Engineer: A methionine sits at the heart of this site, beside a tryptophan and flanked by lysines. The target is a polymerase nucleotidyl transferase domain-containing protein from Bacteroidota, and the binder is a helical minibinder of 70 residues.

The target sequence is: MKKNREIVLNAIRSTLSQIAPAGTKVVLFGSRARGDARDDSDWDILIILDKTKLEADDYDNISYPLRELGWKLKECINPVMYTLKDWMKYSFSPFYHNVTNEGIILL

The starting binder is: SNNLTPEQRAFIALIVRMGLALAQNIIARKDEELRDDAQEILEIAIEYSEKYGFPRLKKAAEEARVKLNQ

How do they meet?

Analyst: Every structure and binding effect here is computed, not measured. The binder's first helix lays Phe11, Ile15, Met18 and Leu22 across a target surface that includes Val27, Leu84, Trp87 and that methionine, Met88. Its second helix covers target Lys85, Met88 and Lys89. Each mutant is compared with the working design, the best one so far.

Engineer: What does Glu7 to Lys do, in the binder's first helix?

Analyst: That mutant is predicted to bind better. Glu7 has no steady contact with the target, whereas the lysine hydrogen bonds to the backbone of target Gly103. Lysine can donate a hydrogen bond to a backbone carbonyl and a charged glutamate cannot, which may explain the gain. Lys7 joins the working design.

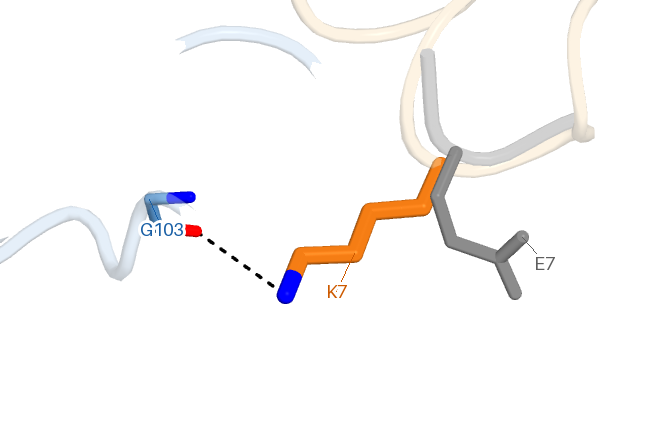
Binder Glu7 to Lys beside target Gly103, with the old side chain in gray, the new one in orange and the target in blue. These views use one predicted model apiece and draw its polar contacts as dashes; the discussion ignores those that don't recur across predictions.

Engineer: And Leu22 to Phe, farther along that helix?

Analyst: Predicted binding is far weaker. Leu22 nestles against target Asp50, Lys51, Thr52 and Leu84, but the ring keeps only Asp50 and Thr52. Binder Leu14, Ile15 and Asp37 also lose their contacts with target Lys25, Leu84 and Lys53, respectively. The bulkier ring probably shifts the surrounding interface, and Leu22 stays.

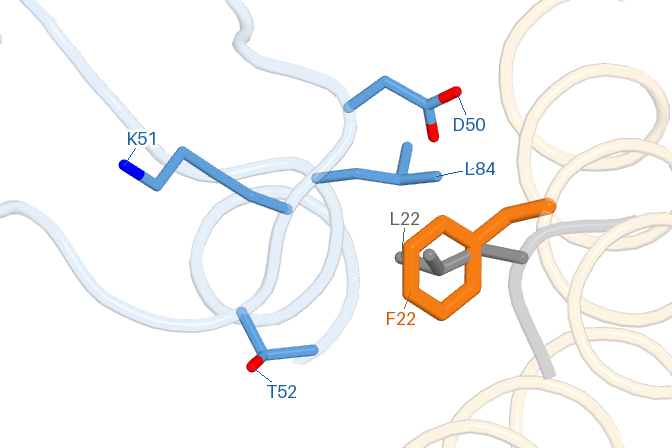
Binder Leu22 to Phe, with target Asp50, Lys51, Thr52 and Leu84.

Engineer: What about a smaller side chain there, Leu22 to Val?

Analyst: It is predicted to bind far worse. The binder cannot be placed reliably on the target, so there are no new contacts to read. Valine may be too short to reach what leucine touches. Together with phenylalanine, it suggests that shape matters here as well as hydrophobicity.

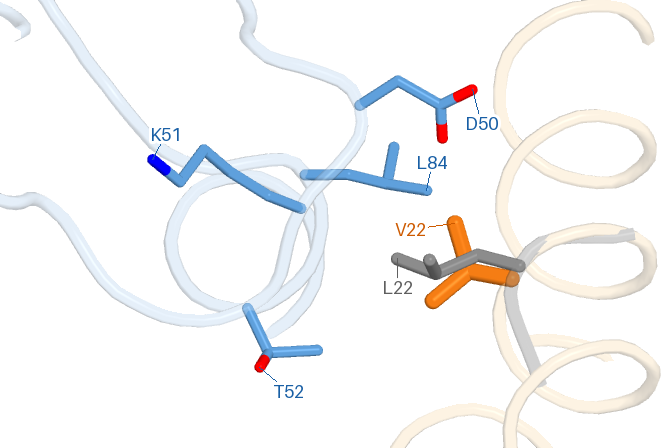
Binder Leu22 to Val, with target Asp50, Lys51, Thr52 and Leu84.

Engineer: How does Met18 to Tyr fare, a turn earlier in the binder?

Analyst: It is far inferior by the score. Met18 lies against target Lys25 and Leu84, while the tyrosine mutant yields no trustworthy arrangement of the complex. A flexible methionine can plausibly bend into a space that a rigid ring cannot fit. Met18 remains.

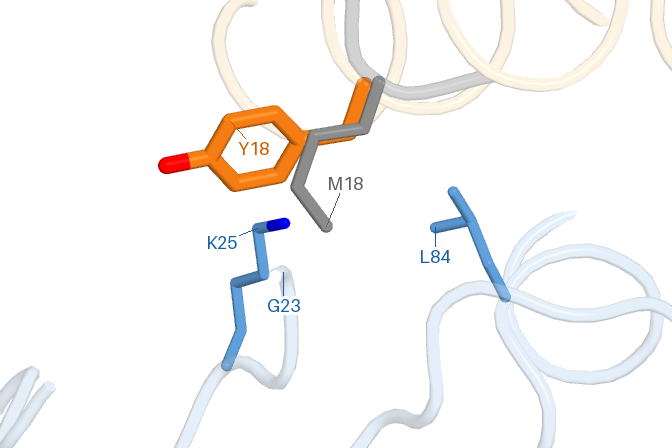
Binder Met18 to Tyr, with target Gly23, Lys25 and Leu84.

Engineer: In the binder's second helix, what comes of Ile41 to Gln?

Analyst: The edit is predicted to be strongly deleterious. Ile41 rests on target Lys85 and Met88, and with glutamine the binder's placement becomes uncertain. A polar amide is probably a poor partner for the methionine and the lysine's hydrocarbon stem.

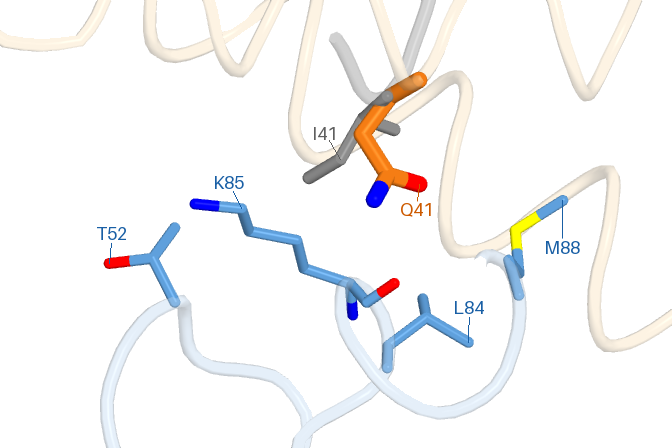
Binder Ile41 to Gln, with target Thr52, Leu84, Lys85 and Met88.

Engineer: And Leu14 to Gln, in the binder's first helix?

Analyst: Predicted binding is much weaker. Both side chains lie against target Lys25, so the contacts alone do not explain the drop. One possibility is that the amide is partly shielded from water without gaining a hydrogen bond in return. Leu14 is retained.

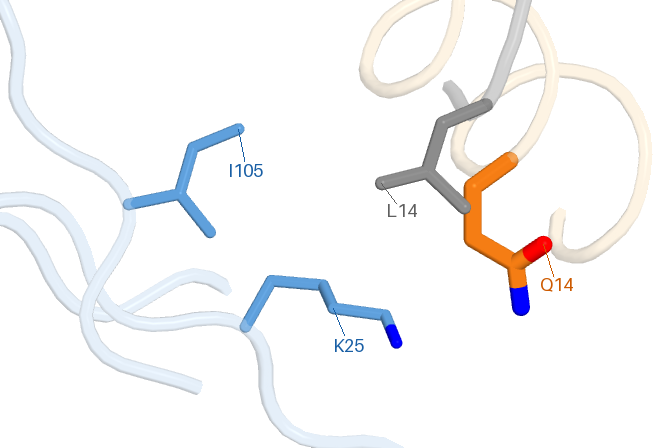
Binder Leu14 to Gln, with target Lys25 and Ile105.

Engineer: What happens with Asn25 to Arg, in the same helix?

Analyst: This edit is predicted to be beneficial. Asn25 makes no lasting contact, but arginine forms a salt bridge with target Asp50, while binder Leu22 loses touch with target Thr52. The longer, positive side chain seems to reach an acid that asparagine leaves unpaired. The working design now carries Lys7 and Arg25.

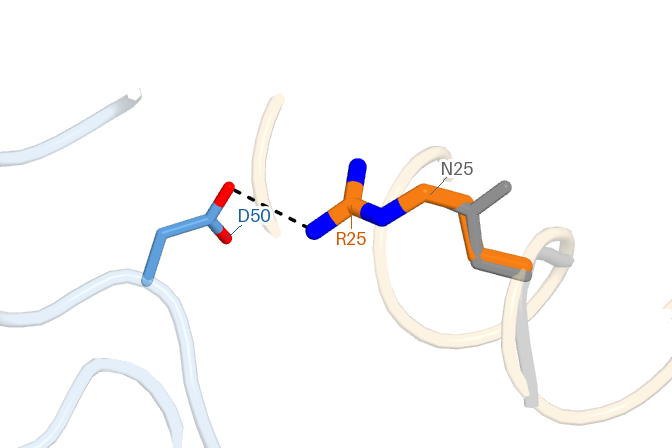
Binder Asn25 to Arg, with target Asp50.

Engineer: How about Tyr48 to Met, in the binder's second helix?

Analyst: It is predicted to be neutral. Tyr48 leans on target Met88 and Ser91, hydrogen bonding to the Met88 backbone and to Ser91. Methionine only grazes those two and target Tyr96. Elsewhere, binder Phe11 gains contact with target Thr100, and binder Glu40 forms a salt bridge with target Lys85. Either these compensate or the tyrosine's bonds add little. The working design keeps Tyr48.

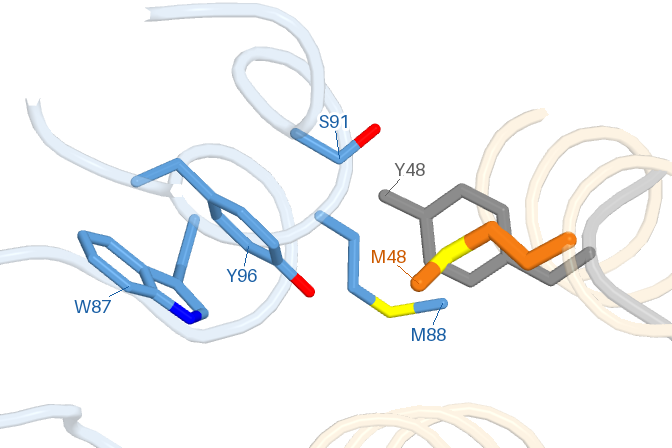
Binder Tyr48 to Met, with target Trp87, Met88, Ser91 and Tyr96.

Engineer: What does Phe11 to Asp do in the binder's first helix?

Analyst: The mutant is predicted to bind worse. The ring covers Val27 and Ile105 on the target's strands, whereas aspartate merely brushes target Lys25 and Thr100. Binder Glu40 gains a salt bridge to target Lys85, but that apparently cannot make up for uncovering a hydrophobic patch. Phe11 stays.

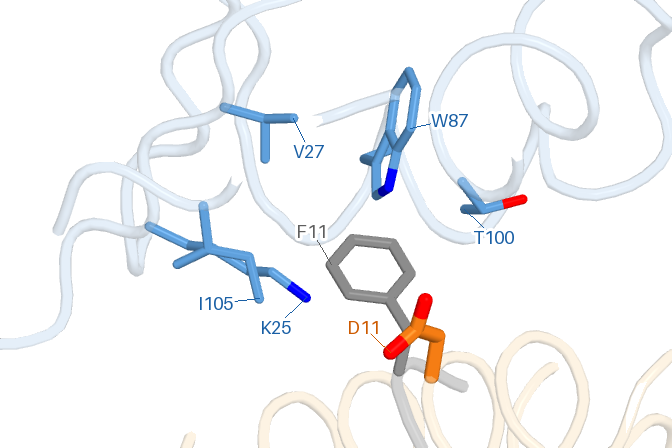
Binder Phe11 to Asp, with target Lys25, Val27, Trp87, Thr100 and Ile105.

Engineer: And Ile41 to Glu, in the binder's second helix?

Analyst: Predicted binding is far weaker. Isoleucine's packing against target Lys85 and Met88 gives way to a complex with no dependable geometry. An acid might look like a match for the lysine, but burying a charge against Met88 probably costs more than that attraction returns.

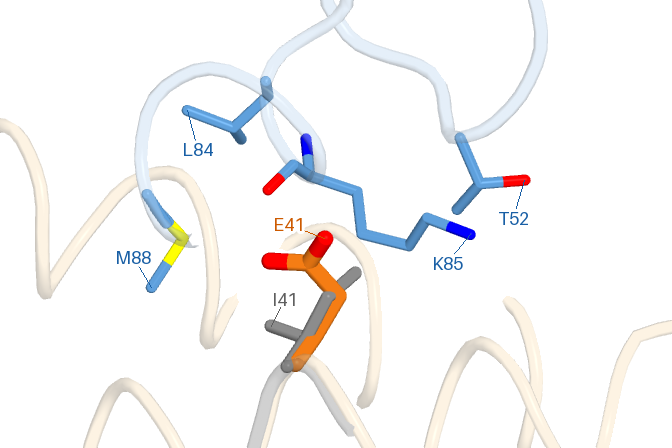
Binder Ile41 to Glu, laid onto the earlier design's pose, with target Thr52, Leu84, Lys85 and Met88.

Engineer: What about Ile41 to Thr?

Analyst: By the score, it is far inferior. Threonine only skims target Thr52, Lys85 and Met88. Binder Asp37 loses its salt bridge to target Lys85, and binder Tyr48 its hydrogen bond to target Ser91, although binder Leu22 and Glu40 pick up target Thr52 and Lys85, respectively. Threonine is branched like isoleucine but smaller and polar, so all three replacements point to a need for nonpolar bulk. Ile41 stays.

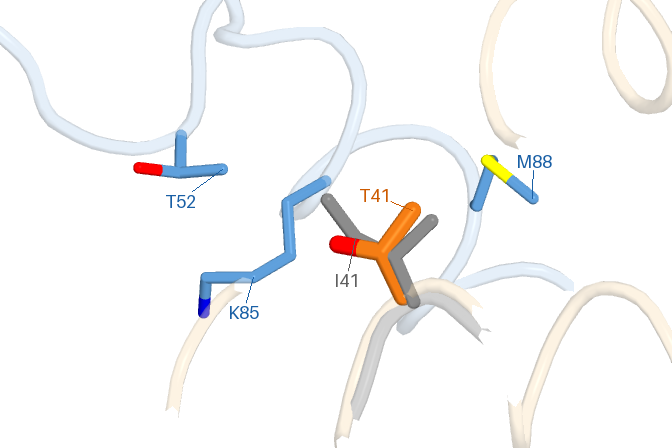
Binder Ile41 to Thr, with target Thr52, Lys85 and Met88.

Engineer: How does Arg35 to Lys do, in that same helix?

Analyst: Predicted binding is about the same. Neither side chain holds a contact with the target, and the charge is conserved. Binder Phe11 gains contact with target Thr100 to no evident benefit, and the edit is not carried forward.

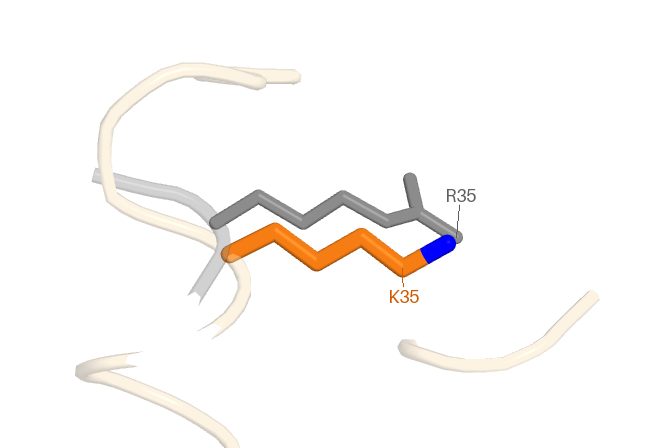
Binder Arg35 to Lys, with no target residue close enough to be drawn.

Engineer: And Leu14 to Gly, in the binder's first helix?

Analyst: That is predicted to be deleterious, so Leu14 remains. Glycine gives up the packing against target Lys25 and may also loosen the helix. The penalty is smaller than with glutamine, which suggests that a polar group here can cost more than an empty space.

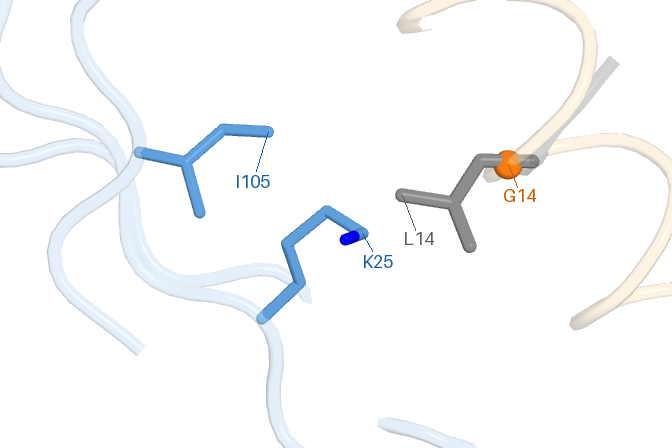
Binder Leu14 to Gly, with target Lys25 and Ile105.

Engineer: What of Glu63 to Lys, in the binder's third helix?

Analyst: The mutant is about level by the score. Neither residue engages the target, which probably explains why reversing the charge matters so little. Binder Phe11 gains target Thr100 and binder Glu40 pairs with target Lys85, but the working design is unchanged.

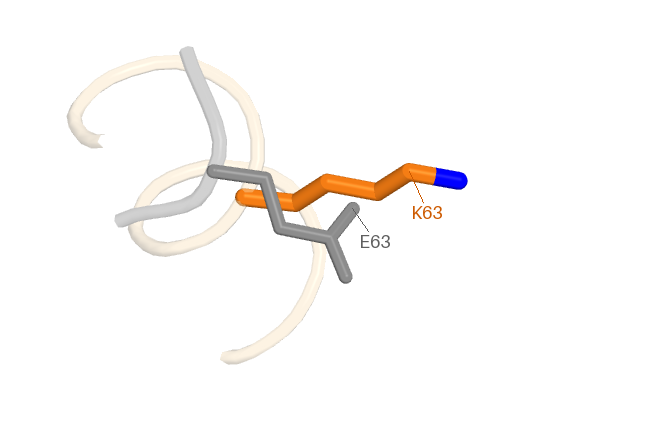
Binder Glu63 to Lys, with no target residue near enough to be shown.

Engineer: What happens with Ile12 to Asn, in the binder's first helix?

Analyst: Predicted binding is stronger. Ile12 has no steady partner on the target, while asparagine hydrogen bonds to target Tyr96. Binder Phe11 and Leu22 also gain contact with target Thr100 and Asp50, respectively, though binder Gln8 loses its hydrogen bond to target Asn101. The amide offers a bond that isoleucine's side chain cannot make, and the nearby adjustments may help too. Asn12 joins Lys7 and Arg25 in the working design.

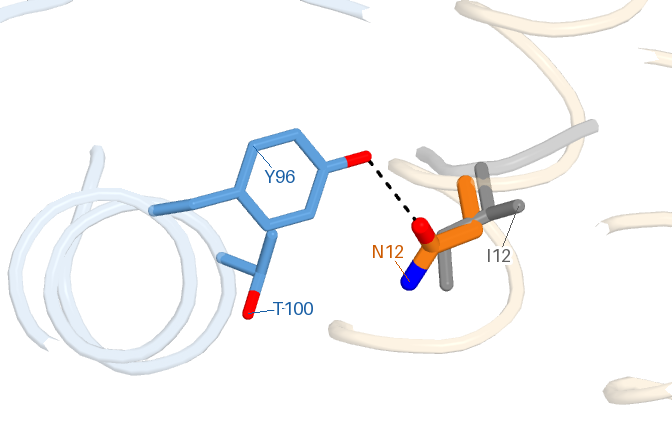
Binder Ile12 to Asn, with target Tyr96 and Thr100.

Engineer: And Asp37 to Ala, in the binder's second helix?

Analyst: The edit is predicted to be neutral. Asp37 hydrogen bonds to target Thr52 and forms salt bridges with target Lys53 and Lys85, while alanine keeps only the packing against Thr52 and Lys85. Binder Glu40 also stops resting on target Lys89. Those polar bonds may barely repay the cost of stripping water from the charges. Asp37 is kept.

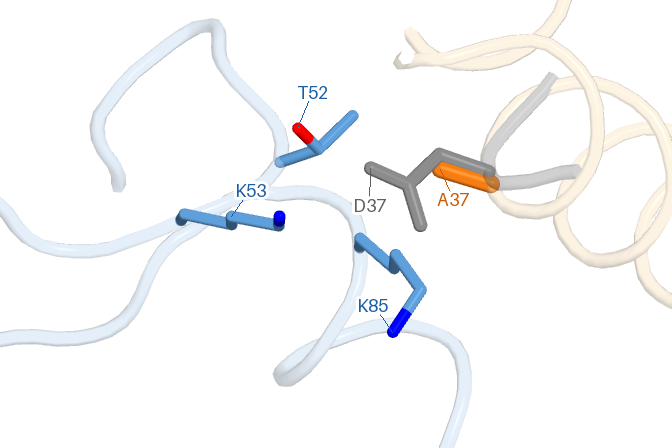
Binder Asp37 to Ala, with target Thr52, Lys53 and Lys85.

Engineer: How does Leu14 to Met fare in the binder's first helix?

Analyst: It is predicted to bind about as well. Methionine keeps leucine's contact with target Lys25 and adds target Ile105, without a clear gain. Alongside glutamine and glycine, this fits a preference for a sizeable nonpolar side chain. Leu14 stays.

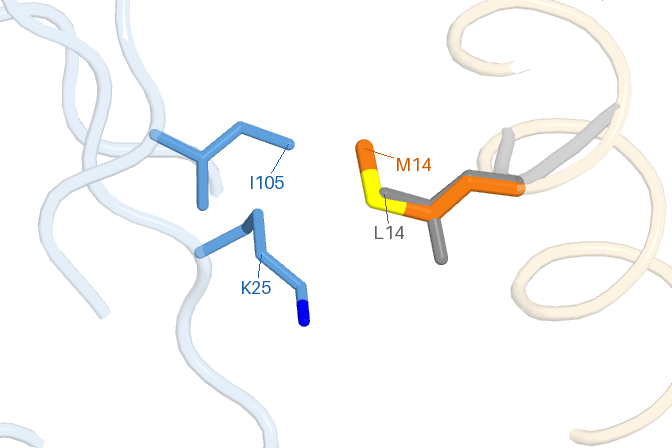
Binder Leu14 to Met, with target Lys25 and Ile105.

Engineer: Which design is best overall?

Analyst: The one combining Glu7 to Lys, Ile12 to Asn and Asn25 to Arg. It is predicted to bind far better than the start, and its interface is modelled with confidence.

Its sequence is: SNNLTPKQRAFNALIVRMGLALAQRIIARKDEELRDDAQEILEIAIEYSEKYGFPRLKKAAEEARVKLNQ

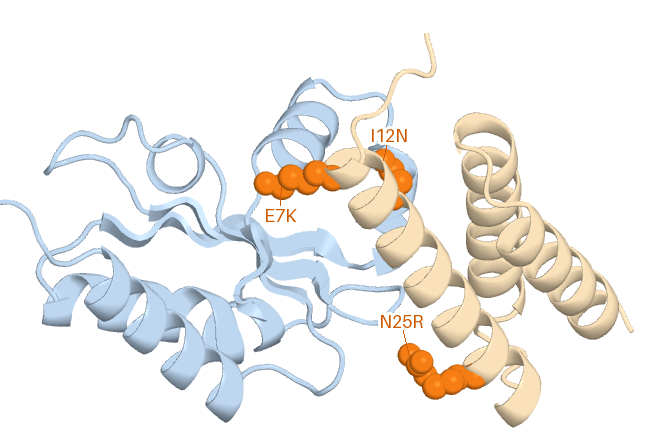
The whole final complex, with the target in pale blue, the binder in pale orange and the side chains that differ from the start as orange spheres.

Engineer: So what does this target want from a binder?

Analyst: The predictions favor a closely fitted nonpolar center. That means binder Ile41 against target Lys85 and Met88, binder Met18 and Leu22 around target Leu84, a leucine or methionine at binder position 14 along target Lys25, and binder Phe11 over target Val27 and Trp87. Binder Ile15 and Ile44 also touch target Met88, though no mutant tests them.

Around that center, they favor polar side chains with a specific partner: binder Lys7 for the backbone of target Gly103, binder Asn12 for target Tyr96, and binder Arg25 for target Asp50. Not every polar contact appears essential, since binder Asp37 tolerates alanine and Tyr48 tolerates methionine. In the binder, the predictions argue against polar or charged residues at 41, aspartate at 11, glutamine or glycine at 14, aromatic rings at 18 or 22, and shortening Leu22 to valine.